The target was a TonB-like protein from Gallaecimonas pentaromativorans: MKRILLPALLALAGCSEQPEPQACQGLAACAAQMQQRVVSHADWVCHPELAQYLVVVTVRLDRQGQALGLGVSHSSGNSMVDNQSLEAVQQSLPLYEVSSLSDADFAEASEINFTFAGLDR

The starting design was a 92-residue minibinder: NKFPIEKVDGEPSSYFKLFEAKKGKIYQIDMVFKTSEGVYRFVFSKENGELSLEVLEEIEEFLKKFFGEEDEELKEFLKKLRKKFEKVLEIQ

The predicted pose of the binder on its target:
Amino acid sequence: MKRILLPALLALAGCSEQPEPQACQGLAACAAQMQQRVVSHADWVCHPELAQYLVVVTVRLDRQGQALGLGVSHSSGNSMVDNQSLEAVQQSLPLYEVSSLSDADFAEASEINFTFAGLDR
Amino acid sequence: NKFPIEKVDGEPSSYFKLFEAKKGKIYQIDMVFKTSEGVYRFVFSKENGELSLEVLEEIEEFLKKFFGEEDEELKEFLKKLRKKFEKVLEIQ
């Protein structure tokens, strides 16, 4: 695939820089940070021809943010979309933010659904 | 402004992304709305709440205030958003 060949020069023009690992405080802030990192890897959602699709990826996490389970829990019906969404979550692992959460908050964040949906113009 | 809203560049289409922890105890909805005049990103988060059609209605009300109830591009966006949001609720 041509996706790996020339990203560096164009990345400065429109892509979010990948954030540095940072401590977050509280479930909402940690959720926002994790989502932003996962979103930065989900390239298909920005493609107009794929705007009809919706996919749900579910991940179960240990206390360090490593995946105990990872899978497409709701298929878009398009294997490329499903695989790219799964890869977006995989590329974001470990979801280290969960290690800063209280035990109660981690219990809530130990299983996460990431939904990616295009909205056709 | 209560909803974080940002005009963004380089987004070729509208979409949303949803984070849900443990059956909707916490959720975050990151939406991109492409218009003929610009591209807008909206983030809505809630802790200790359940994802529901009421959440969608809050989002719709905010966007109507921001863009105007009569905006045709907004009407099309909200129609598509509702369809996908309802699908998300059915999957749960």
């Amino acid at each position: 695939m041509k996706r790996i060949l020339l990203p560096a020069l164009l990345a400065l023009a429109g892509c979010s820089e990948q954030p540095e690992p940072q401590a977050c405080q509280g479930l909402a802030a940690c959720a926002a940070q994790m989502q932003q990192r996962v979103v930065s890897h989900a390239d298909w959602v920005c493609h107009p021809e794929l705007a009809q699709y919706l996919v749900v990826v579910t991940v179960r996490l240990d206390r360090q943010g490593q995946a105990l389970g990872l899978g497409v829990s709701h298929s878009s019906g398009n294997s490329m979309v499903d695989n790219q969404s799964l890869e977006a979550v995989q590329q974001s692992l470990p979801l280290y933010e969960v290690s800063s959460l209280s035990d109660a908050d981690f219990a809530e964040a130990s299983e996460i659904n990431f939904t990616f949906a295009g909205l056709d113009r | 402004n209560k909803f974080p809203i940002e005009k963004v560049d380089g987004e070729p289409s509208s979409y949303f992304k949803l984070f849900e922890a443990k059956k909707g105890k916490i959720y975050q909805i990151d939406m991109v709305f492409k218009t003929s005049e610009g591209v807008y990103r909206f983030v809505f988060s809630k802790e200790n709440g359940e994802l529901s059609l009421e959440v969608l209605e809050e989002i719709e009300e905010f966007l109507k205030k921001f863009f105007g109830e009569e905006d045709e591009e907004l009407k099309e966006f909200l129609k598509k958003l509702r369809k996908k949001f309802e699908k998300v609720l059915e999957i749960q």

The site centred on target residues N113 to L119, which paired backbone to backbone with the binder's second strand and the loop before it. Beside them lay a target helix bearing A31, M34, Q35 and V39. All structures and outcomes described here were computed, and none was measured in an assay.

## Mutant 1

The first swap was K to A at position 17, where the second-strand lysine had touched target V39 and F116. The predicted classification was affinity-enhancing, and this mutant became the baseline. Alanine kept the backbone hydrogen bond to target Q35, and binder Y15 now reached target V39, suggesting that the lysine had crowded this spot.

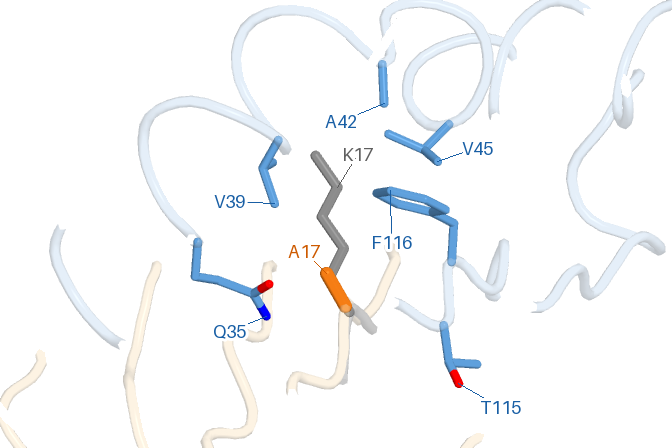
K to A at position 17 near target Q35, V39 and F116, with the old side chain gray, the new orange and the target blue. Each close-up shows one of several predicted models, with close polar atoms joined by dashes; only those that persist from model to model count as bonds in the text.

## Mutant 2

Four swaps were combined: S to M at position 14, Q to K at 28, S to W at 36 and K to Q at 84. Binder S14, Q28 and K84 had hydrogen-bonded to the target backbone. After these swaps, predicted affinity was far lower. The binder shifted and positions 14 and 28 lost their bonds, which may have contributed.

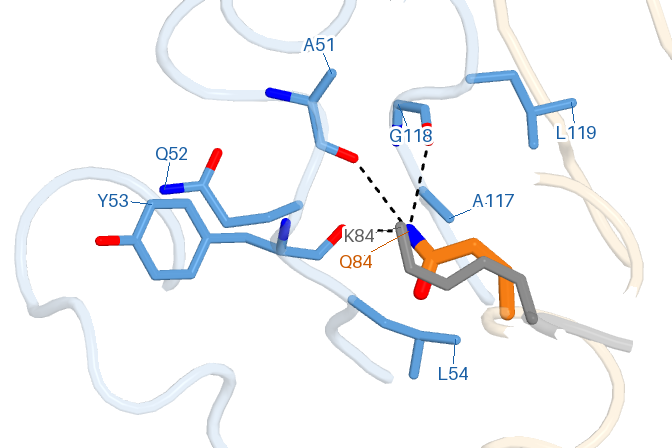
K to Q at position 84 near target Y53 and G118.

## Mutant 3

The swaps were A to L at position 17, F to H at 19, R to Y at 41 and I to H at 91. Binder F19 had nestled among target A31, M34, Q35, I112 and F114. The computed binding outlook was strongly negative. Histidine kept those neighbours but may have been too polar for them, while leucine returned bulk beside target V39.

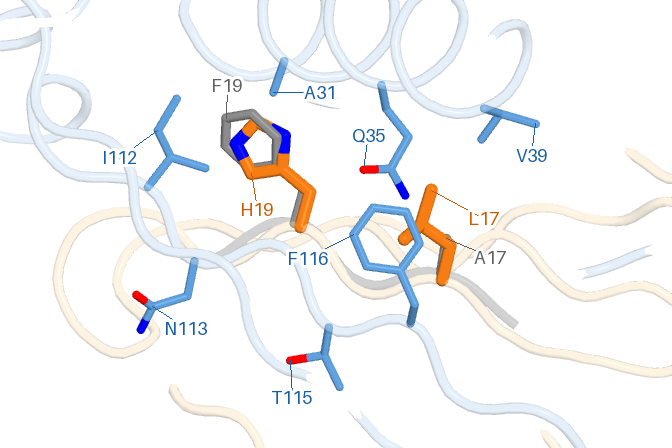
F to H at position 19 and A to L at 17 near target V39 and I112.

## Mutant 4

The swap F to W at position 16 enlarged a ring resting on target A117 and L119. It was predicted to be unfavorable for binding. Tryptophan preserved the backbone pairing but no longer packed against target A117, suggesting a poorer fit.

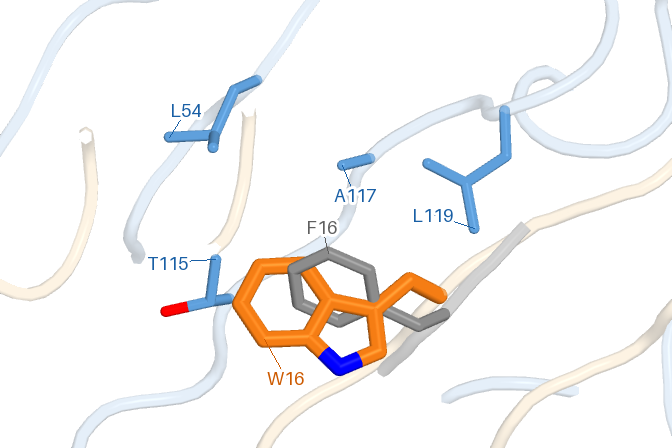
F to W at position 16, overlaid near target A117 and L119.

## Mutant 5

In the binder's second helix, K to L at position 80 replaced a lysine touching target L119, D120 and R121. Carrying it, the binder was predicted to bind about as well as the baseline, which was retained. Leucine touched only target R121, so the lysine's other contacts seemed dispensable.

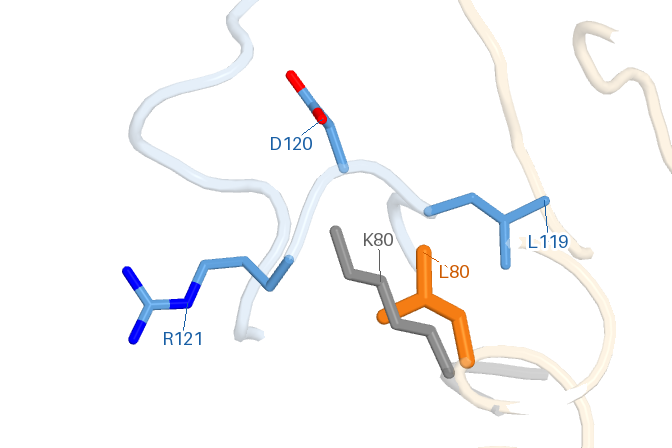
K to L at position 80 near target L119, D120 and R121.

## Mutant 6

This mutant combined E to K at position 11, K to E at 34, T to V at 35 and R to S at 41. Binder E11 had grazed target C46, and binder R41 target Q36; the others had no lasting contact. The computed binding call was a gain, and all four swaps entered the baseline. The new residues added no contacts, but binder Y15 reached target C46 and binder K84 bonded to the backbone of target Q52. The benefit may have been indirect and could not be assigned to one swap.

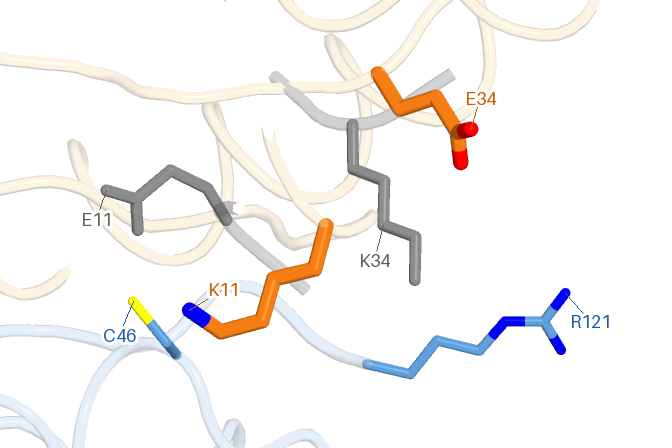
E to K at position 11 and K to E at 34, with target C46 and R121.

## Mutant 7

The swaps were F to D at position 19, E to K at 20, F to Y at 77 and L to I at 81. The first had filled the hydrophobic pocket, the second had paired with target N113, and the others had bordered target L119. The predicted classification was strongly affinity-reducing. No reliable pose emerged, plausibly because burying aspartate is costly.

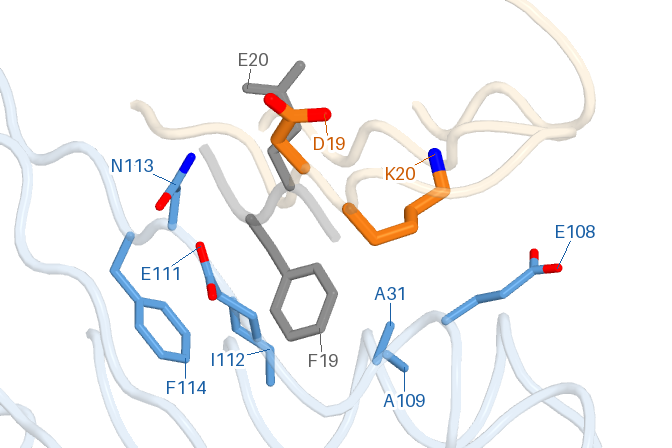
F to D at position 19 and E to K at 20, laid onto the baseline pose near target I112 and N113.

## Mutant 8

Here Y to H at position 15 accompanied A to R at 21, S to M at 45 and E to F at 47. The tyrosine had covered target V39, V45 and C46, and the alanine had touched target A109. After the swaps, modelled affinity was much lower. The binder docked differently, with its M45 and F47 against target I112, perhaps offering a competing hydrophobic face.

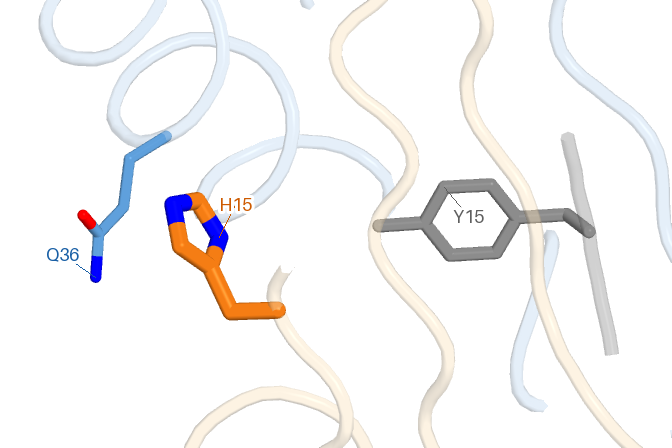
Y to H at position 15, overlaid near target Q36.

## Mutant 9

The swaps were S to M at position 14, F to W at 16, K to E at 22 and K to L at 80. Binder K22 had touched target E108, and the others target L119. The predicted binding outlook was strongly negative. The pose shifted, position 14 lost its backbone bond, and binder E22 lay near target E108, where like charges probably repelled.

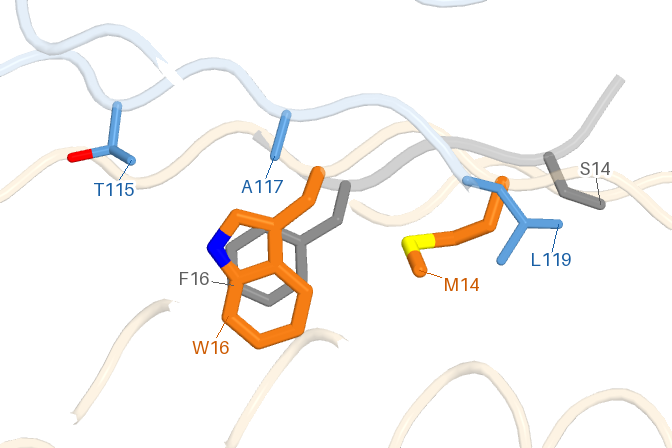
F to W at position 16 and S to M at 14, overlaid near target A117 and L119.

## Mutant 10

The swap K to P at position 80 replaced the lysine lying against target L119 and D120. It was computed to be neutral for binding and was not kept. Proline still touched target D120, again suggesting a tolerant position.

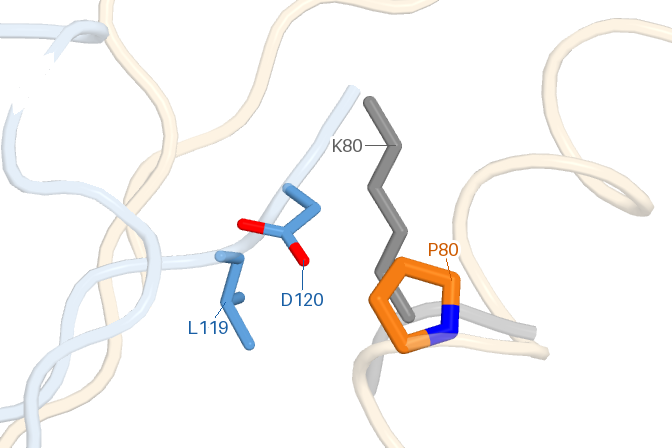
K to P at position 80 near target L119 and D120.

## Mutant 11

The swap L to E at position 18 altered a residue that had both paired with and leaned on target T115. Carrying it, the design was expected to bind far more weakly than the baseline. It could not be placed reliably, possibly because a charge was poorly accommodated where the strands met.

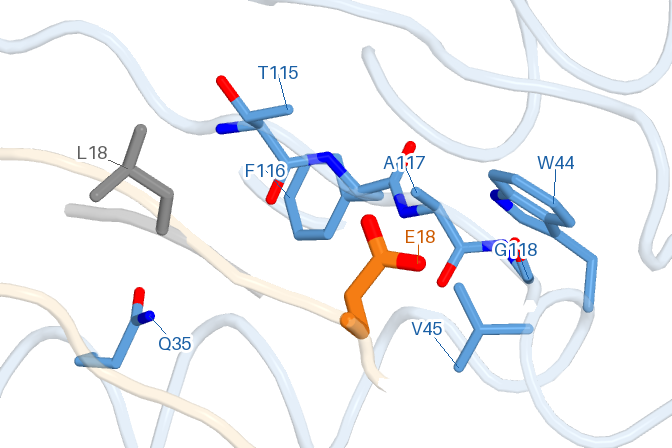
L to E at position 18, laid onto the baseline pose near target T115.

## Mutant 12

This mutant joined F to E at position 19, K to V at 84, K to A at 87 and I to Q at 91. Binder F19 had occupied the pocket, while the helix residues had touched target L119, L54 and H74 respectively. The predicted binding call was a large loss. No dependable pose remained; charge in the pocket was again a possible cause, though not isolated.

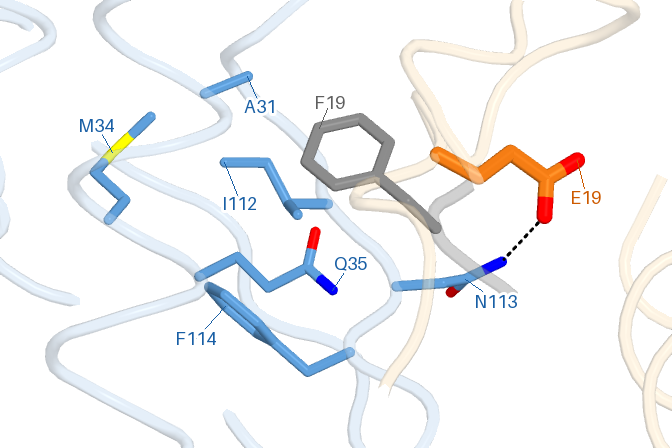
F to E at position 19 near target M34, I112 and F114.

## Mutant 13

The swaps were F to Y at position 16, F to L at 19, K to R at 25 and I to K at 91. Both phenylalanines had lain against the target strand, and the lysine had formed salt bridges with target D105 and E108. The computed classification was strongly affinity-reducing. In a different pose, binder Y16 met target A32 and the other three lost contact, perhaps because the strand was less well anchored.

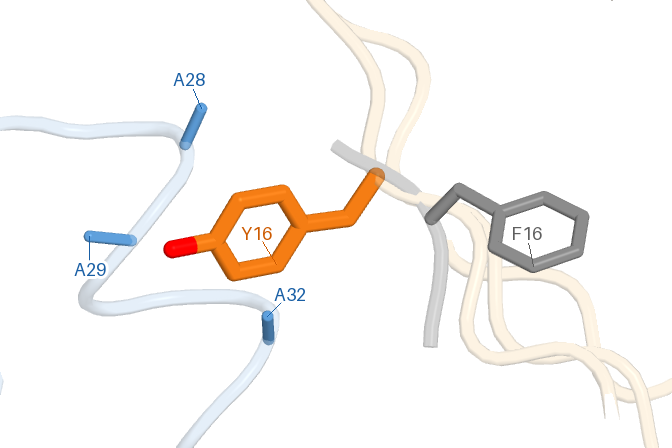
F to Y at position 16, overlaid near target A28 and A32.

## Mutant 14

The swap K to F at position 84 replaced a lysine hydrogen-bonded to the backbone of target A51, Q52, Y53 and G118. Afterwards, predicted affinity was far lower. The ring touched target L54 and A117 but could donate no hydrogen bonds, the likely reason for the drop.

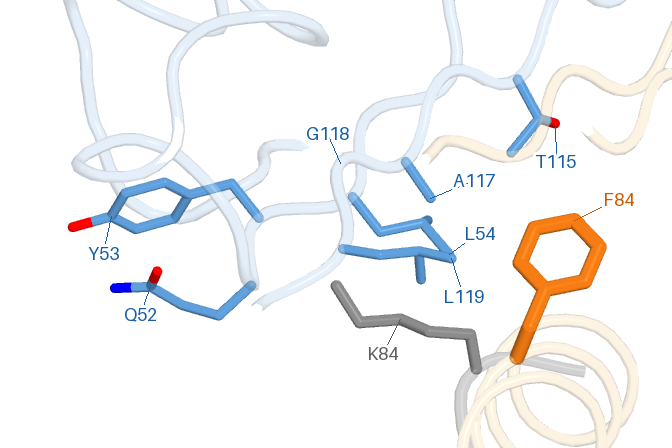
K to F at position 84 near target L54 and A117.

## Mutant 15

The swap E to D at position 20 shortened a residue paired through its backbone with target N113. The modelled binding outlook was strongly negative. Aspartate added a hydrogen bond to that asparagine, but the binder shifted and its Y15, K22 and K25 each lost a contact, which may have outweighed the addition.

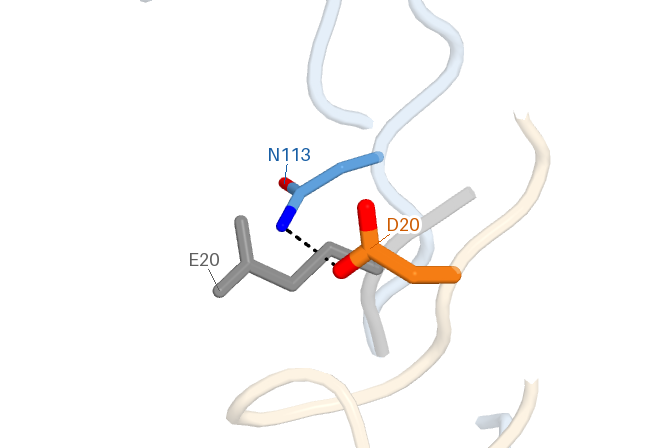
E to D at position 20 near target N113.

## Mutant 16

The swap A to E at position 17 replaced the alanine whose backbone bonded to target Q35. It was predicted to be highly unfavorable for binding. Glutamate reached target V39 and F116, while binder Y15 lost target V39, again suggesting crowding.

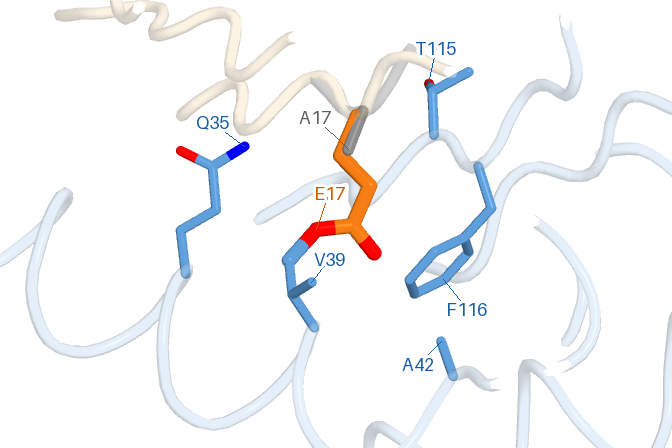
A to E at position 17 near target V39 and F116.

## Mutant 17

The swaps were Y to R at position 15, A to K at 21, E to V at 76 and K to Y at 80. Binder Y15 and A21 had touched nonpolar target residues, including V45 and A109. Carrying all four, the design was expected to bind much more weakly than the baseline. Its pose was uncertain, perhaps because long charged side chains suited neither surface.

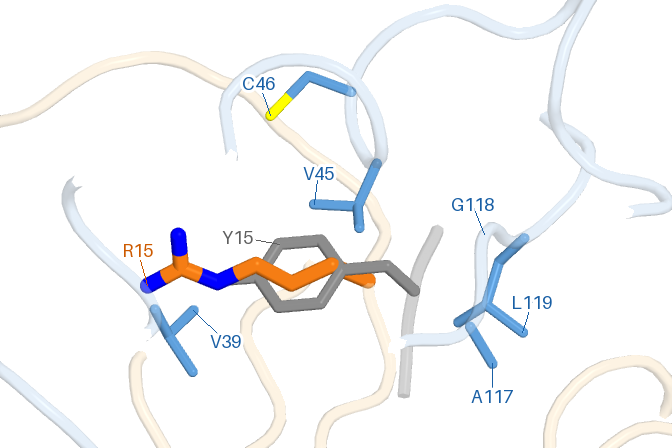
Y to R at position 15 near target V39, V45 and C46.

## Mutant 18

The swap S to N at position 13 enlarged a loop residue resting on target C46. The computed binding call was a large loss. No trustworthy pose emerged, so contacts could not explain the result.

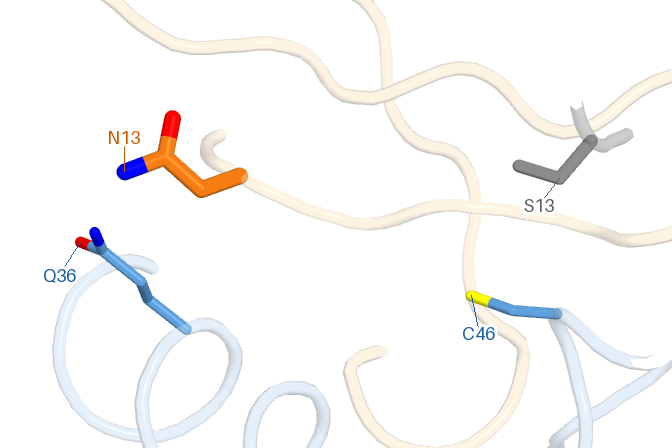
S to N at position 13, laid onto the baseline pose near target C46.

## Mutant 19

The swap K to W at position 84 again replaced the lysine bonded to the target backbone. The predicted classification was strongly affinity-reducing. Tryptophan made no lasting target contact, supporting the inference that those hydrogen bonds mattered.

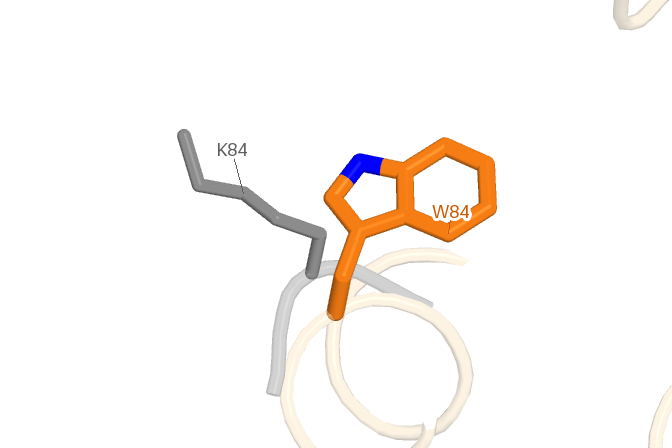
K to W at position 84, with the old binder laid onto the new pose.

## What the predictions favored

The best design was mutant 6: NKFPIEKVDGKPSSYFALFEAKKGKIYQIDMVFEVSEGVYSFVFSKENGELSLEVLEEIEEFLKKFFGEEDEELKEFLKKLRKKFEKVLEIQ

It carried K to A at position 17, E to K at 11, K to E at 34, T to V at 35 and R to S at 41. Its interface was confidently modelled, and its predicted binding was far better than at the start.

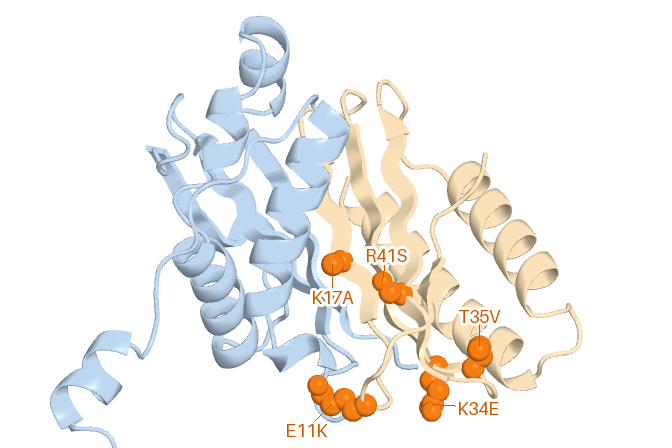
The final complex, with the target pale blue, the binder pale orange and changed side chains as orange spheres.

The predictions favored a binder strand paired along target N113 to L119. On the binder, single swaps supported serine over asparagine at 13, phenylalanine over tryptophan at 16, a small alanine at 17, nonpolar leucine at 18 and glutamate over aspartate at 20. They also supported a hydrogen-bonding lysine at 84, whereas position 80 tolerated change. Combined swaps suggested, less firmly, keeping binder Y15 and F19 on their hydrophobic patches and binder K22 and K25 near target E108. The changes to avoid were bulk at 17, aromatic rings at 84, and negative charge at 18 and probably at 19 and 22.